Q: How can an antibody grip a mostly helical surface where exposed greasy and aromatic side chains mingle with small hydroxyl groups, and charges line the edges?

A: That is the problem at this site on signal peptidase II from Cyanophyceae, whose sequence here may cover just one domain. All structures and outcomes come from comparing computed models, not from measurement.

Q: The target is: MSFFSSEKLDKIISDRRLKLEKERQLILKKTQKWLDKYASDYGIKKAYIFGSVTYPNKFHQDSDVDLAVEEINPEKHFLAISLLSTYLEREVDIIKLNQCHFANRICEKGILWMKTP

The starting antibody Fv is: VH: DVQLQESGPSLVKPSQTLSLTCSVTGDSTSNFVLSWIRKFPGNRLEYMGFVFPDGITTYNPSLKSRISITRDTSKNQYYLDLNSVTTEDTATYYCANFDHIYWGQGTLVTVSA VL: DIVLTQSPATLSVTPGNSVSLSCRASQSIKKLVHWYQQKSHESPRLLIKYASESLSGIPSRFSGSGSGTDFTLSINSVETEDFGMYFCQQAKSSPWTFGGGTKLEIK

The two are predicted to dock like this:
């Protein structure tokens, strides 16, 4: 039977956590870049990024990215989900704040994006 | 309307690089997203990857070590390179826009010694 | 990857009759599924988007239904021009995947 020493195991765990945090930050930046470029095409003027992507140590390789929006063109809602999901290479959900029973928590804890004039 | 057309060689030898061009004509917006799709003998379709207006690419993981999708926005052309091909890469190659309203005519590429 | 299983593989029909083609996903794709027709020597043609949304220029005899994992393309009163291959494709999760296709042929 072979196993790592406690020092080697601690380093492996620490390196993995650092890599995931860098990936989390990258995905946040890509999400904001997508919003900067595409949001107006979908009628999005204000959005919150929420969920595990907004918390260090809760983001995993398979974690979704979630957006809450005040408004979105209903005819393009599914297209926006598909485009962002493809752009980020991960599952995405886009929900409307006025249809969400935890909207207050999203506005409190989420990362705000707004269209710049 | 937007029109897409694939071009490139119809025969490629194993271990070489398959290189194709998609020419886009007509009104394409600054938000145009182009994809490459291939159809194998036997009617199996496979997404290969996408390229976004900002230059970000996303690739099918099964191809990620061998594929490159690039673009020249001044010529409105998009390029597919697939390295180290085998006979299993014989397929009809298509380019299409993101929501698949516009497709090229398709080009058959045979990989054979 | 999300596997899409289409059934039947081949469907023989007399023109004028109606048919239903099945697409089953290995996990929920909500309504993020598209249907394509491909005739011999042609590029695929988008028929139905997002499970049930119609498109301009597509005959009304084509309709789609379903949500979650089970999806159906219906063709009411099949015409001779409808024979060919039909594919479903999911747009929920990367990489996007296609079903194996259903061949619609004259009986």
């Amino acid at each position: 039977m072979s196993f790592f020493s406690s020092e080697k195991l601690d380093k492996i765990i620490s390196d993995r956590r650092l890599k995931l945090e860098k990936e989390r930050q990258l995905i946040l930046k890509k999400t904001q870049k997508w919003l900067d470029k595409y949001a107006s095409d979908y009628g999005i003027k204000k959005a919150y990024i929420f969920g595990s992507v907004t918390y260090p140590n809760k983001f995993h390789q398979d974690s979704d990215v979630d957006l809450a929006v005040e408004e979105i063109n209903p005819e393009k809602h599914f297209l926006a989900i598909s485009l962002l999901s493809t752009y980020l290479e991960r599952e995405v959900d886009i929900i409307k704040l006025n249809q969400c029973h935890f909207a207050n928590r999203i506005c409190e804890k989420g990362i705000l994006w707004m269209k710049t004039p | 309307d937007v029109q897409l057309q694939e071009s490139g060689p119809s025969l490629v030898k194993p271990s070489q690089t398959l290189s194709l061009t998609c020419s886009v004509t007509g009104d394409s917006t600054s938000n145009f997203v182009l994809s490459w799709i291939r159809k194998f003998p036997g009617n199996r379709l496979e997404y290969m990857g996408f390229v976004f207006p900002d230059g970000i690419t996303t690739y099918n993981p099964s191809l990620k070590s061998r594929i490159s999708i690039t673009r020249d926005t001044s010529k409105n052309q998009y390029y597919l390179d697939l390295n180290s091909v085998t006979t299993e890469d014989t397929a009809t190659y298509y380019c299409a826009n993101f929501d698949h309203i516009y497709w090229g005519q398709g080009t058959l590429v045979t990989v054979s010694a | 990857d999300i596997v899409l299983t289409q059934s039947p593989a081949t469907l023989s029909v007399t023109p004028g009759n109606s048919v239903s083609l099945s697409c089953r996903a290995s996990q929920s794709i909500k309504k993020l599924v598209h249907w394509y027709q491909q005739k011999s020597h042609e590029s695929p043609r988008l028929l139905i988007k997002y499970a049930s949304e119609s498109l301009s220029g597509i005959p009304s005899r084509f309709s789609g239904s379903g949500s979650g994992t089970d999806f159906t393309l219906s063709i009411n009163s099949v015409e001779t021009e409808d024979f060919g291959m039909y594919f479903c494709q999911q747009a929920k999760s990367s990489p996007w995947t296609f079903g194996g296709g259903t061949k619609l042929e004259i009986k």

How are residues named?

A: Numbering runs sequentially along each chain, not by an antibody scheme. Binder residues are marked heavy or light; the rest are the target's. Each design is built on, and compared with, the reference, the best design so far.

Q: The first design has heavy S30→T, heavy F50→I and light K31→Y. The old residues respectively graze K37, rest on T86 and lie against F78. What happens to the interaction?

A: It is predicted to loosen. Light Y31 keeps F78, but heavy T30 has no steady partner, heavy I50 scarcely reaches T86, and light Y50 loses its hydrogen bond to the L79 backbone. Isoleucine may be too short to replace the ring, though no mutation is isolated.

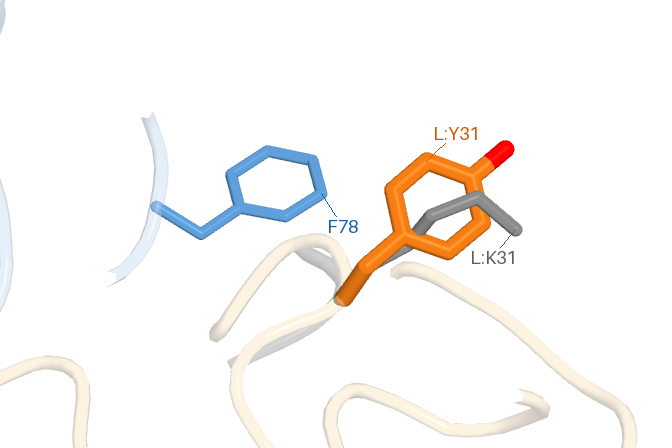
Light K31→Y beside F78, with the old side chain gray, the new one orange and target residues blue. Here and below, any dashes link polar atoms that lie close in one sampled model; a bond that most other predictions lack is treated as absent in the text.

Q: Heavy D54 packs against K33 and Y87, with a salt bridge to the first and a hydrogen bond to the second. Light K92 pairs with E91 and bonds to S85 through its backbone. How do heavy D54→G and light K92→P change affinity?

A: They probably lower it sharply, and no reliable pose emerges. Both salt bridges become impossible, and proline lacks a backbone NH, so either mutation could be responsible.

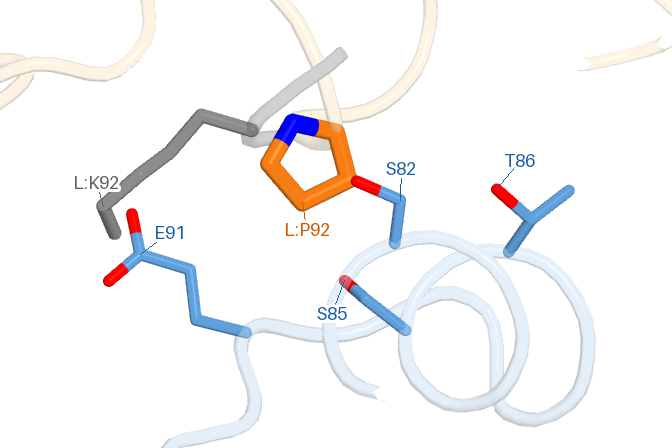
Light K92→P with S82, S85, T86 and E91.

Q: Heavy F50 touches T86, heavy D54 holds K33 and Y87, and heavy F98 covers L79, S82, L83 and T86. Suppose I claim that heavy F50→M, D54→R and F98→M make a better binder.

A: I disagree; predicted binding is far worse, with no trustworthy placement. Arginine may repel K33, and two rings disappear at the same time.

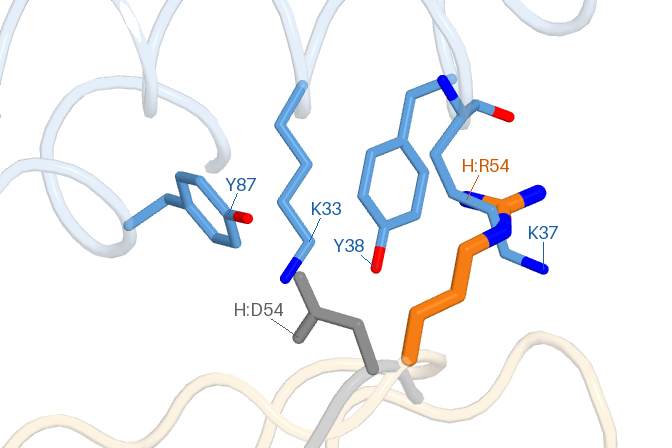
Heavy D54→R laid onto the reference pose, near K33, K37, Y38 and Y87.

Q: Heavy S30 brushes K37, and light L32 sits on F78. Are heavy S30→P and light L32→I likely to make the binder stickier?

A: No, it is likely unchanged, so the reference stays. Heavy P30 makes no lasting contact, while light I32 touches both F78 and I81. Either leucine or isoleucine seems to suit this greasy patch.

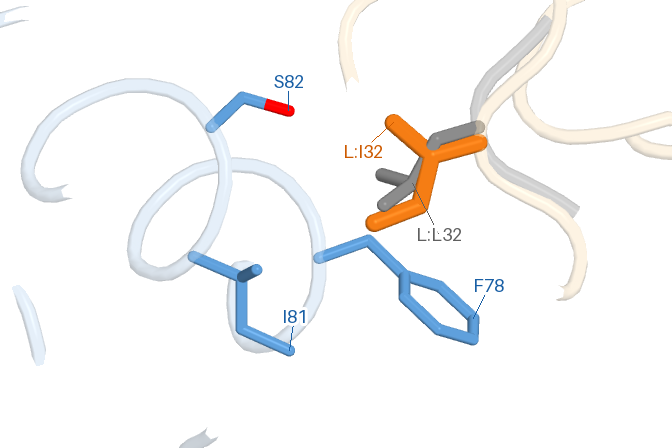
Light L32→I with F78, I81 and S82.

Q: Do heavy D54→F and F98→H damage the interface? They replace the partner of K33 and Y87, and the ring over L79, S82, L83 and T86.

A: Yes, binding likely suffers badly, and the pose is uncertain. Phenylalanine cannot pair with lysine, and histidine brings polarity to two leucines; both may contribute.

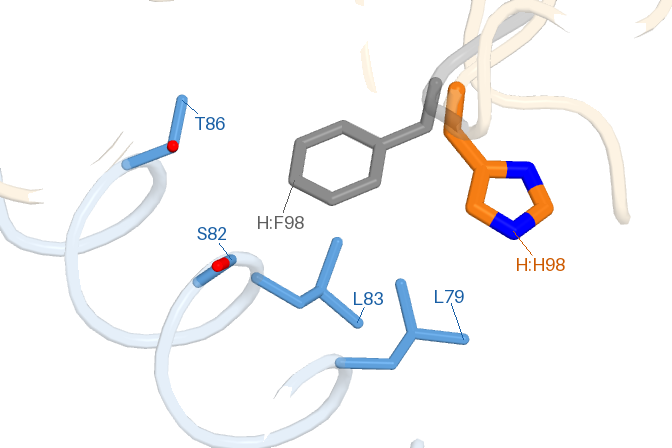
Heavy F98→H laid onto the reference pose, near L79, S82, L83 and T86.

Q: Heavy F52 lies across L83, T86 and Y87, and light S93 just reaches E91. What do heavy F52→N and light S93→N do to the interaction?

A: They loosen it greatly in the prediction, leaving no dependable pose. The likelier cause is that a small amide cannot cover what the ring covered.

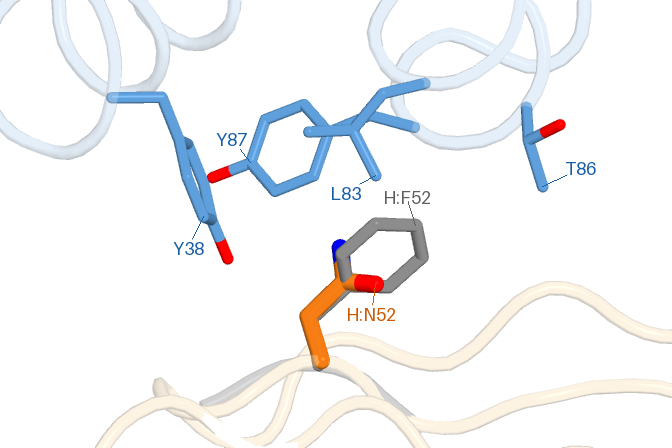
Heavy F52→N laid onto the reference pose, near Y38, L83, T86 and Y87.

Q: Heavy Y59 only skims E89. How does heavy Y59→T change affinity?

A: It probably leaves it unchanged, and is not kept. Threonine makes the same marginal contact, suggesting that this position carries little load.

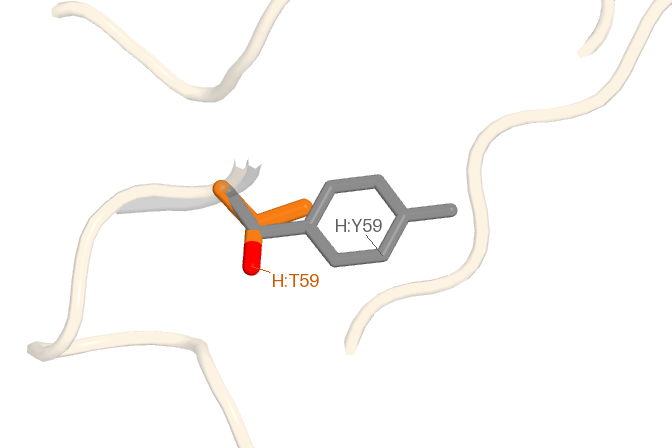
Heavy Y59→T, with no target residue close enough to draw.

Q: Heavy F50→Y and F98→M alter the ring on T86 and the one spanning L79, S82, L83 and T86. My claim is that this design binds better.

A: I disagree; it is predicted to be about equal, and the reference stands. Heavy Y50 still covers T86, but heavy M98 retains only L83, and heavy N31 stops packing on Y38. New hydrogen bonds, from heavy D54 to Y38 and heavy T58 to the T86 backbone, may compensate. Methionine at heavy 98 is therefore unlikely to explain the third design's result alone.

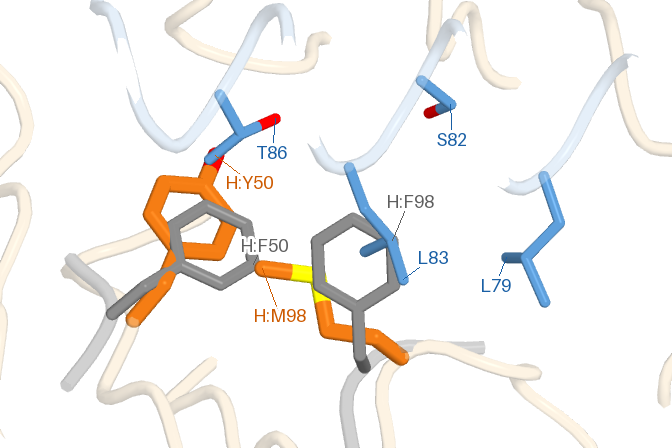
Heavy F98→M and F50→Y with L79, S82, L83 and T86.

Q: Heavy N31 rests on Y38 and bonds to D41, heavy D54 engages K33 and Y87, and light L32 meets F78. Are heavy N31→Y, heavy D54→N and light L32→A likely to add stickiness?

A: No, the binder is likely much less sticky, with no settled pose. Added bulk near Y38, lost charge near K33 and reduced cover on F78 are all plausible causes.

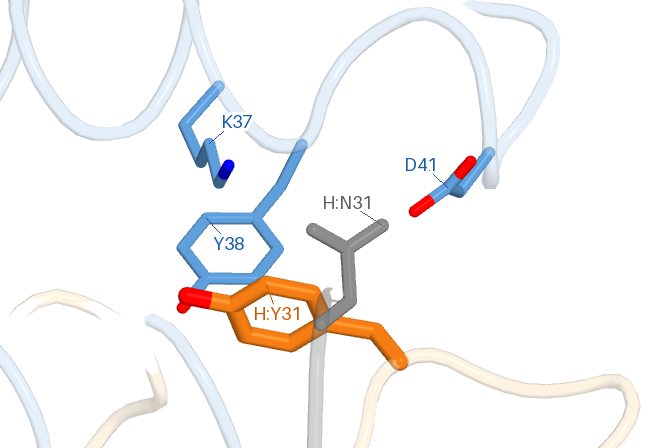
Heavy N31→Y laid onto the reference pose, near K37, Y38 and D41.

Q: Is the interface harmed by heavy S30→I, P53→E and F98→L? The originals respectively graze K37, press on Y38 and span L79, S82, L83 and T86.

A: Yes, predicted binding suffers severely, and placement is unreliable. Losing proline may relax the loop facing Y38, but the three effects cannot be separated.

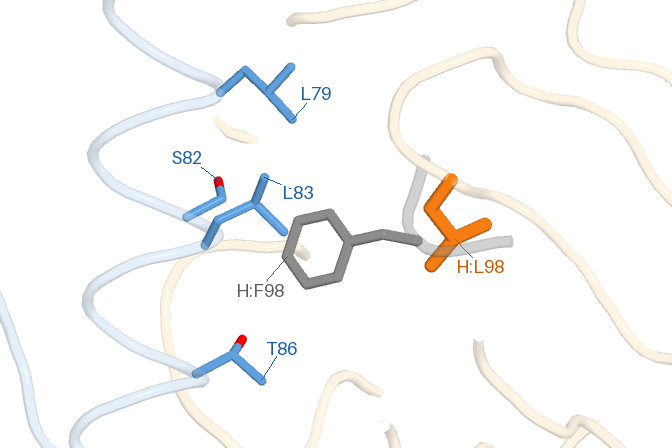
Heavy F98→L with L79, S82, L83 and T86.

Q: Heavy N31 contacts Y38 and D41. Light Y50 packs against F78 and L79 and bonds to the L79 backbone. What do heavy N31→R and light Y50→R do?

A: They are expected to loosen the interaction greatly, and no convincing pose results. One arginine approaches a region containing K37 and the other faces hydrophobic residues, so either may be mismatched.

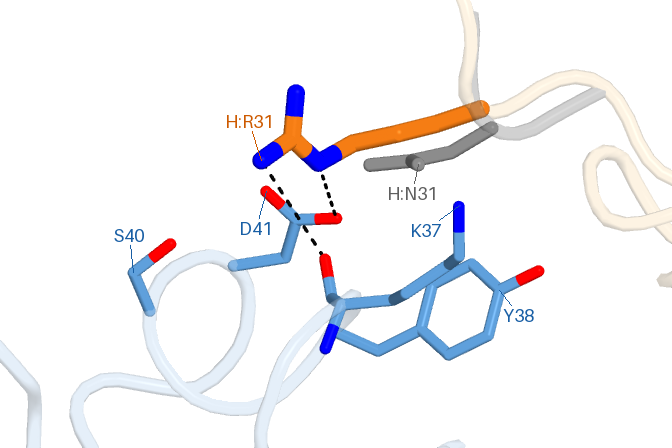
Heavy N31→R with K37, Y38, S40 and D41.

Q: Heavy F52 covers L83, T86 and Y87, and the backbone of light A91 bonds to S82. How do heavy F52→W and light A91→G change affinity?

A: They probably lower it a great deal, with the pose left in doubt. Tryptophan may crowd its neighbors, or glycine may make the light loop too flexible.

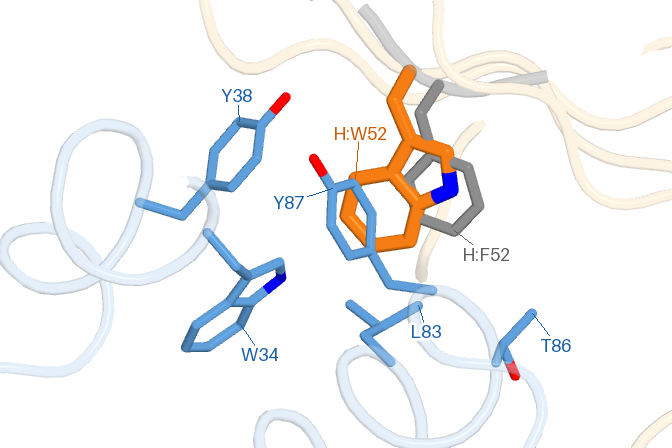
Heavy F52→W with W34, Y38, L83, T86 and Y87.

Q: Light S93 barely reaches E91, and light W96 hydrogen-bonds to T86. I claim that light S93→K with W96→F binds better.

A: I agree, going by the prediction, and this becomes the reference. Light K93 lies against E91, and light F96 gives up the hydrogen bond but packs on S82. Light K92 gains a salt bridge to D93 and a bond to the V92 backbone, while light L32 reaches I81. Positive charge plausibly suits this acidic edge, and a smaller ring may let the loop settle closer; the credit belongs to the pair.

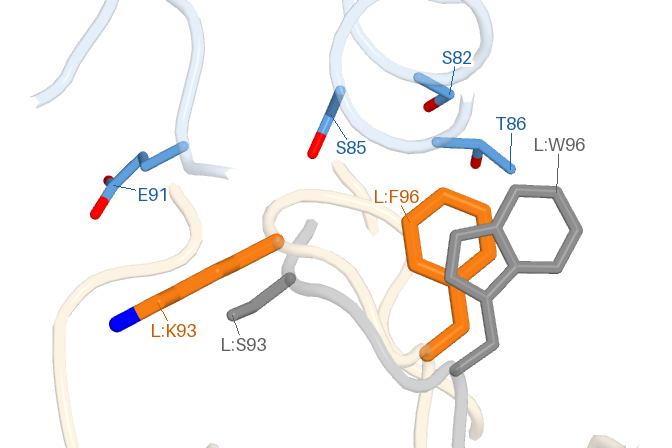
Light W96→F and S93→K with S82, S85, T86 and E91.

Q: Light S94 touches E89 and bonds to S85 through its backbone. Is light S94→H likely to make the binder stickier?

A: Yes, likely stickier, and it joins the reference. Histidine keeps both contacts and adds packing and a hydrogen bond at T86. Heavy T58 also bonds to T86, light F96 touches it, and heavy D54 packs on K33. A polar ring seems well matched to threonine, which offers both a methyl and a hydroxyl.

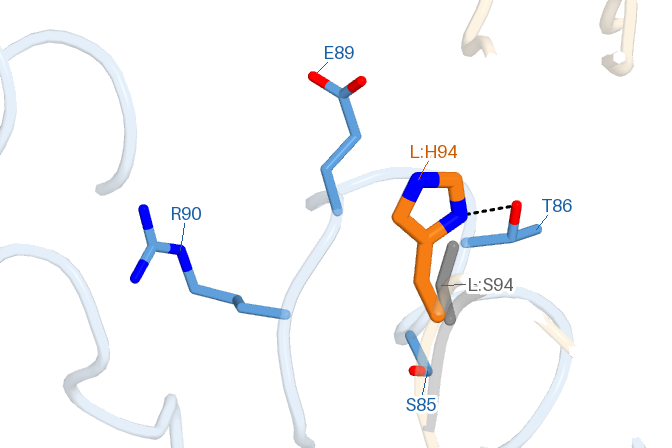
Light S94→H with S85, T86, E89 and R90.

Q: In this reference, heavy F52 rests on T86 and Y87. Does heavy F52→Y damage the interface?

A: Yes, binding likely suffers, so phenylalanine stays. Yet tyrosine keeps that packing, reaches L83, and bonds to T86 and the Y87 backbone. The contacts do not explain the loss; perhaps burying the hydroxyl costs more than its bonds repay.

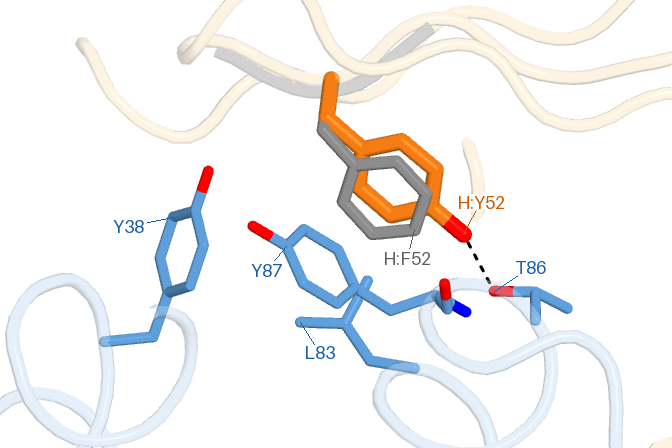
Heavy F52→Y with Y38, L83, T86 and Y87.

Q: Heavy I56 touches Y87, heavy F98 covers L79, S82, L83 and T86, and light K31 lies on F78. What do heavy I56→L, heavy F98→P and light K31→V do to the interaction?

A: They are predicted to tighten it, and all three enter the reference. Heavy L56 and light V31 keep the same partners. Heavy P98 only grazes L79, but heavy D99 now packs there and heavy F52 regains L83. Proline may reshape the loop, and valine may suit F78 better than lysine does, though neither is tested alone. The ring at heavy 98 appears dispensable in this setting.

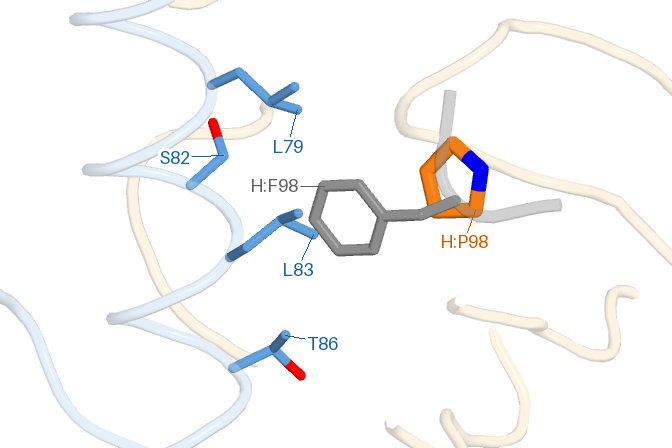
Heavy F98→P with L79, S82, L83 and T86.

Q: Light L32 packs against F78 and I81, and light F96 against S82. How do light L32→N and F96→Y change affinity?

A: They probably lower it sharply. Light N32 bonds to S82, and light Y96 to T86 and the S82 backbone, but their predecessors' packing is gone. So are the links from heavy T58 to T86, light K30 to D93 and light K92 to the V92 backbone. The new hydrogen bonds seem a poor trade.

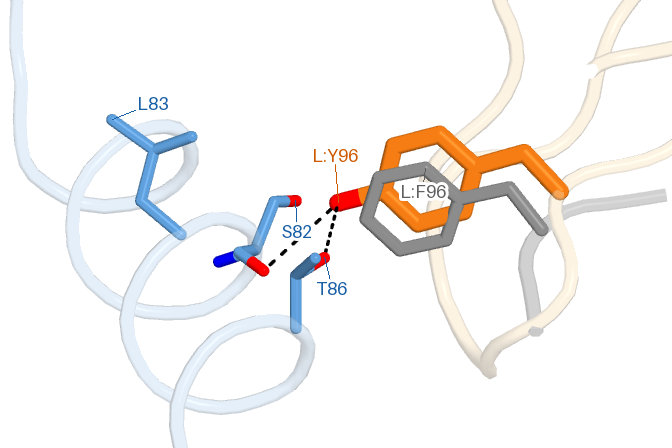
Light F96→Y with S82, L83 and T86.

Q: Which design comes out best overall?

A: The one carrying heavy I56→L and F98→P with light K31→V, S93→K, S94→H and W96→F. It is predicted to bind far better than the start, with a confidently modelled interface.

Its sequence is: VH: DVQLQESGPSLVKPSQTLSLTCSVTGDSTSNFVLSWIRKFPGNRLEYMGFVFPDGLTTYNPSLKSRISITRDTSKNQYYLDLNSVTTEDTATYYCANPDHIYWGQGTLVTVSA VL: DIVLTQSPATLSVTPGNSVSLSCRASQSIKVLVHWYQQKSHESPRLLIKYASESLSGIPSRFSGSGSGTDFTLSINSVETEDFGMYFCQQAKKHPFTFGGGTKLEIK

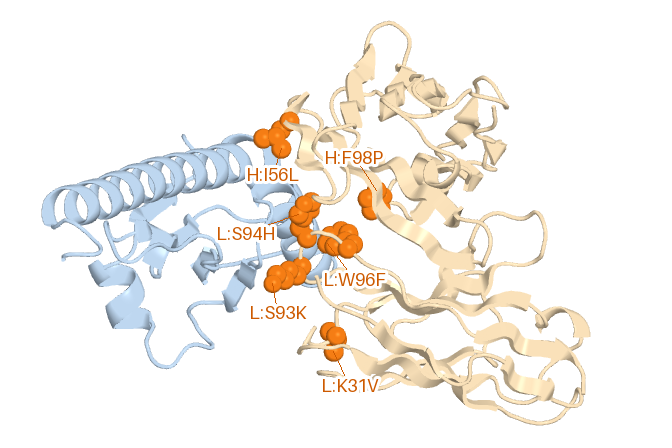
The final complex, with the target pale blue, the binder pale orange and side chains that differ from the start as orange spheres.

Q: What does this target want from a binder?

A: The predictions favor nonpolar cover on the helices, with light V31, L32 and Y50 around F78, and heavy F52 and L56 at Y87. They favor phenylalanine at light 96 beside S82, and a ring at heavy 50, histidine at light 94 and heavy T58 around T86. At the edges they favor complementary charge, with heavy D54 facing K33 and light K30, K92 and K93 along E91 and D93.

They argue against replacing heavy D54, although it never changes alone, and against resizing heavy F52 or giving it a hydroxyl. They also disfavor trading greasy packing for polar groups, even when new hydrogen bonds form.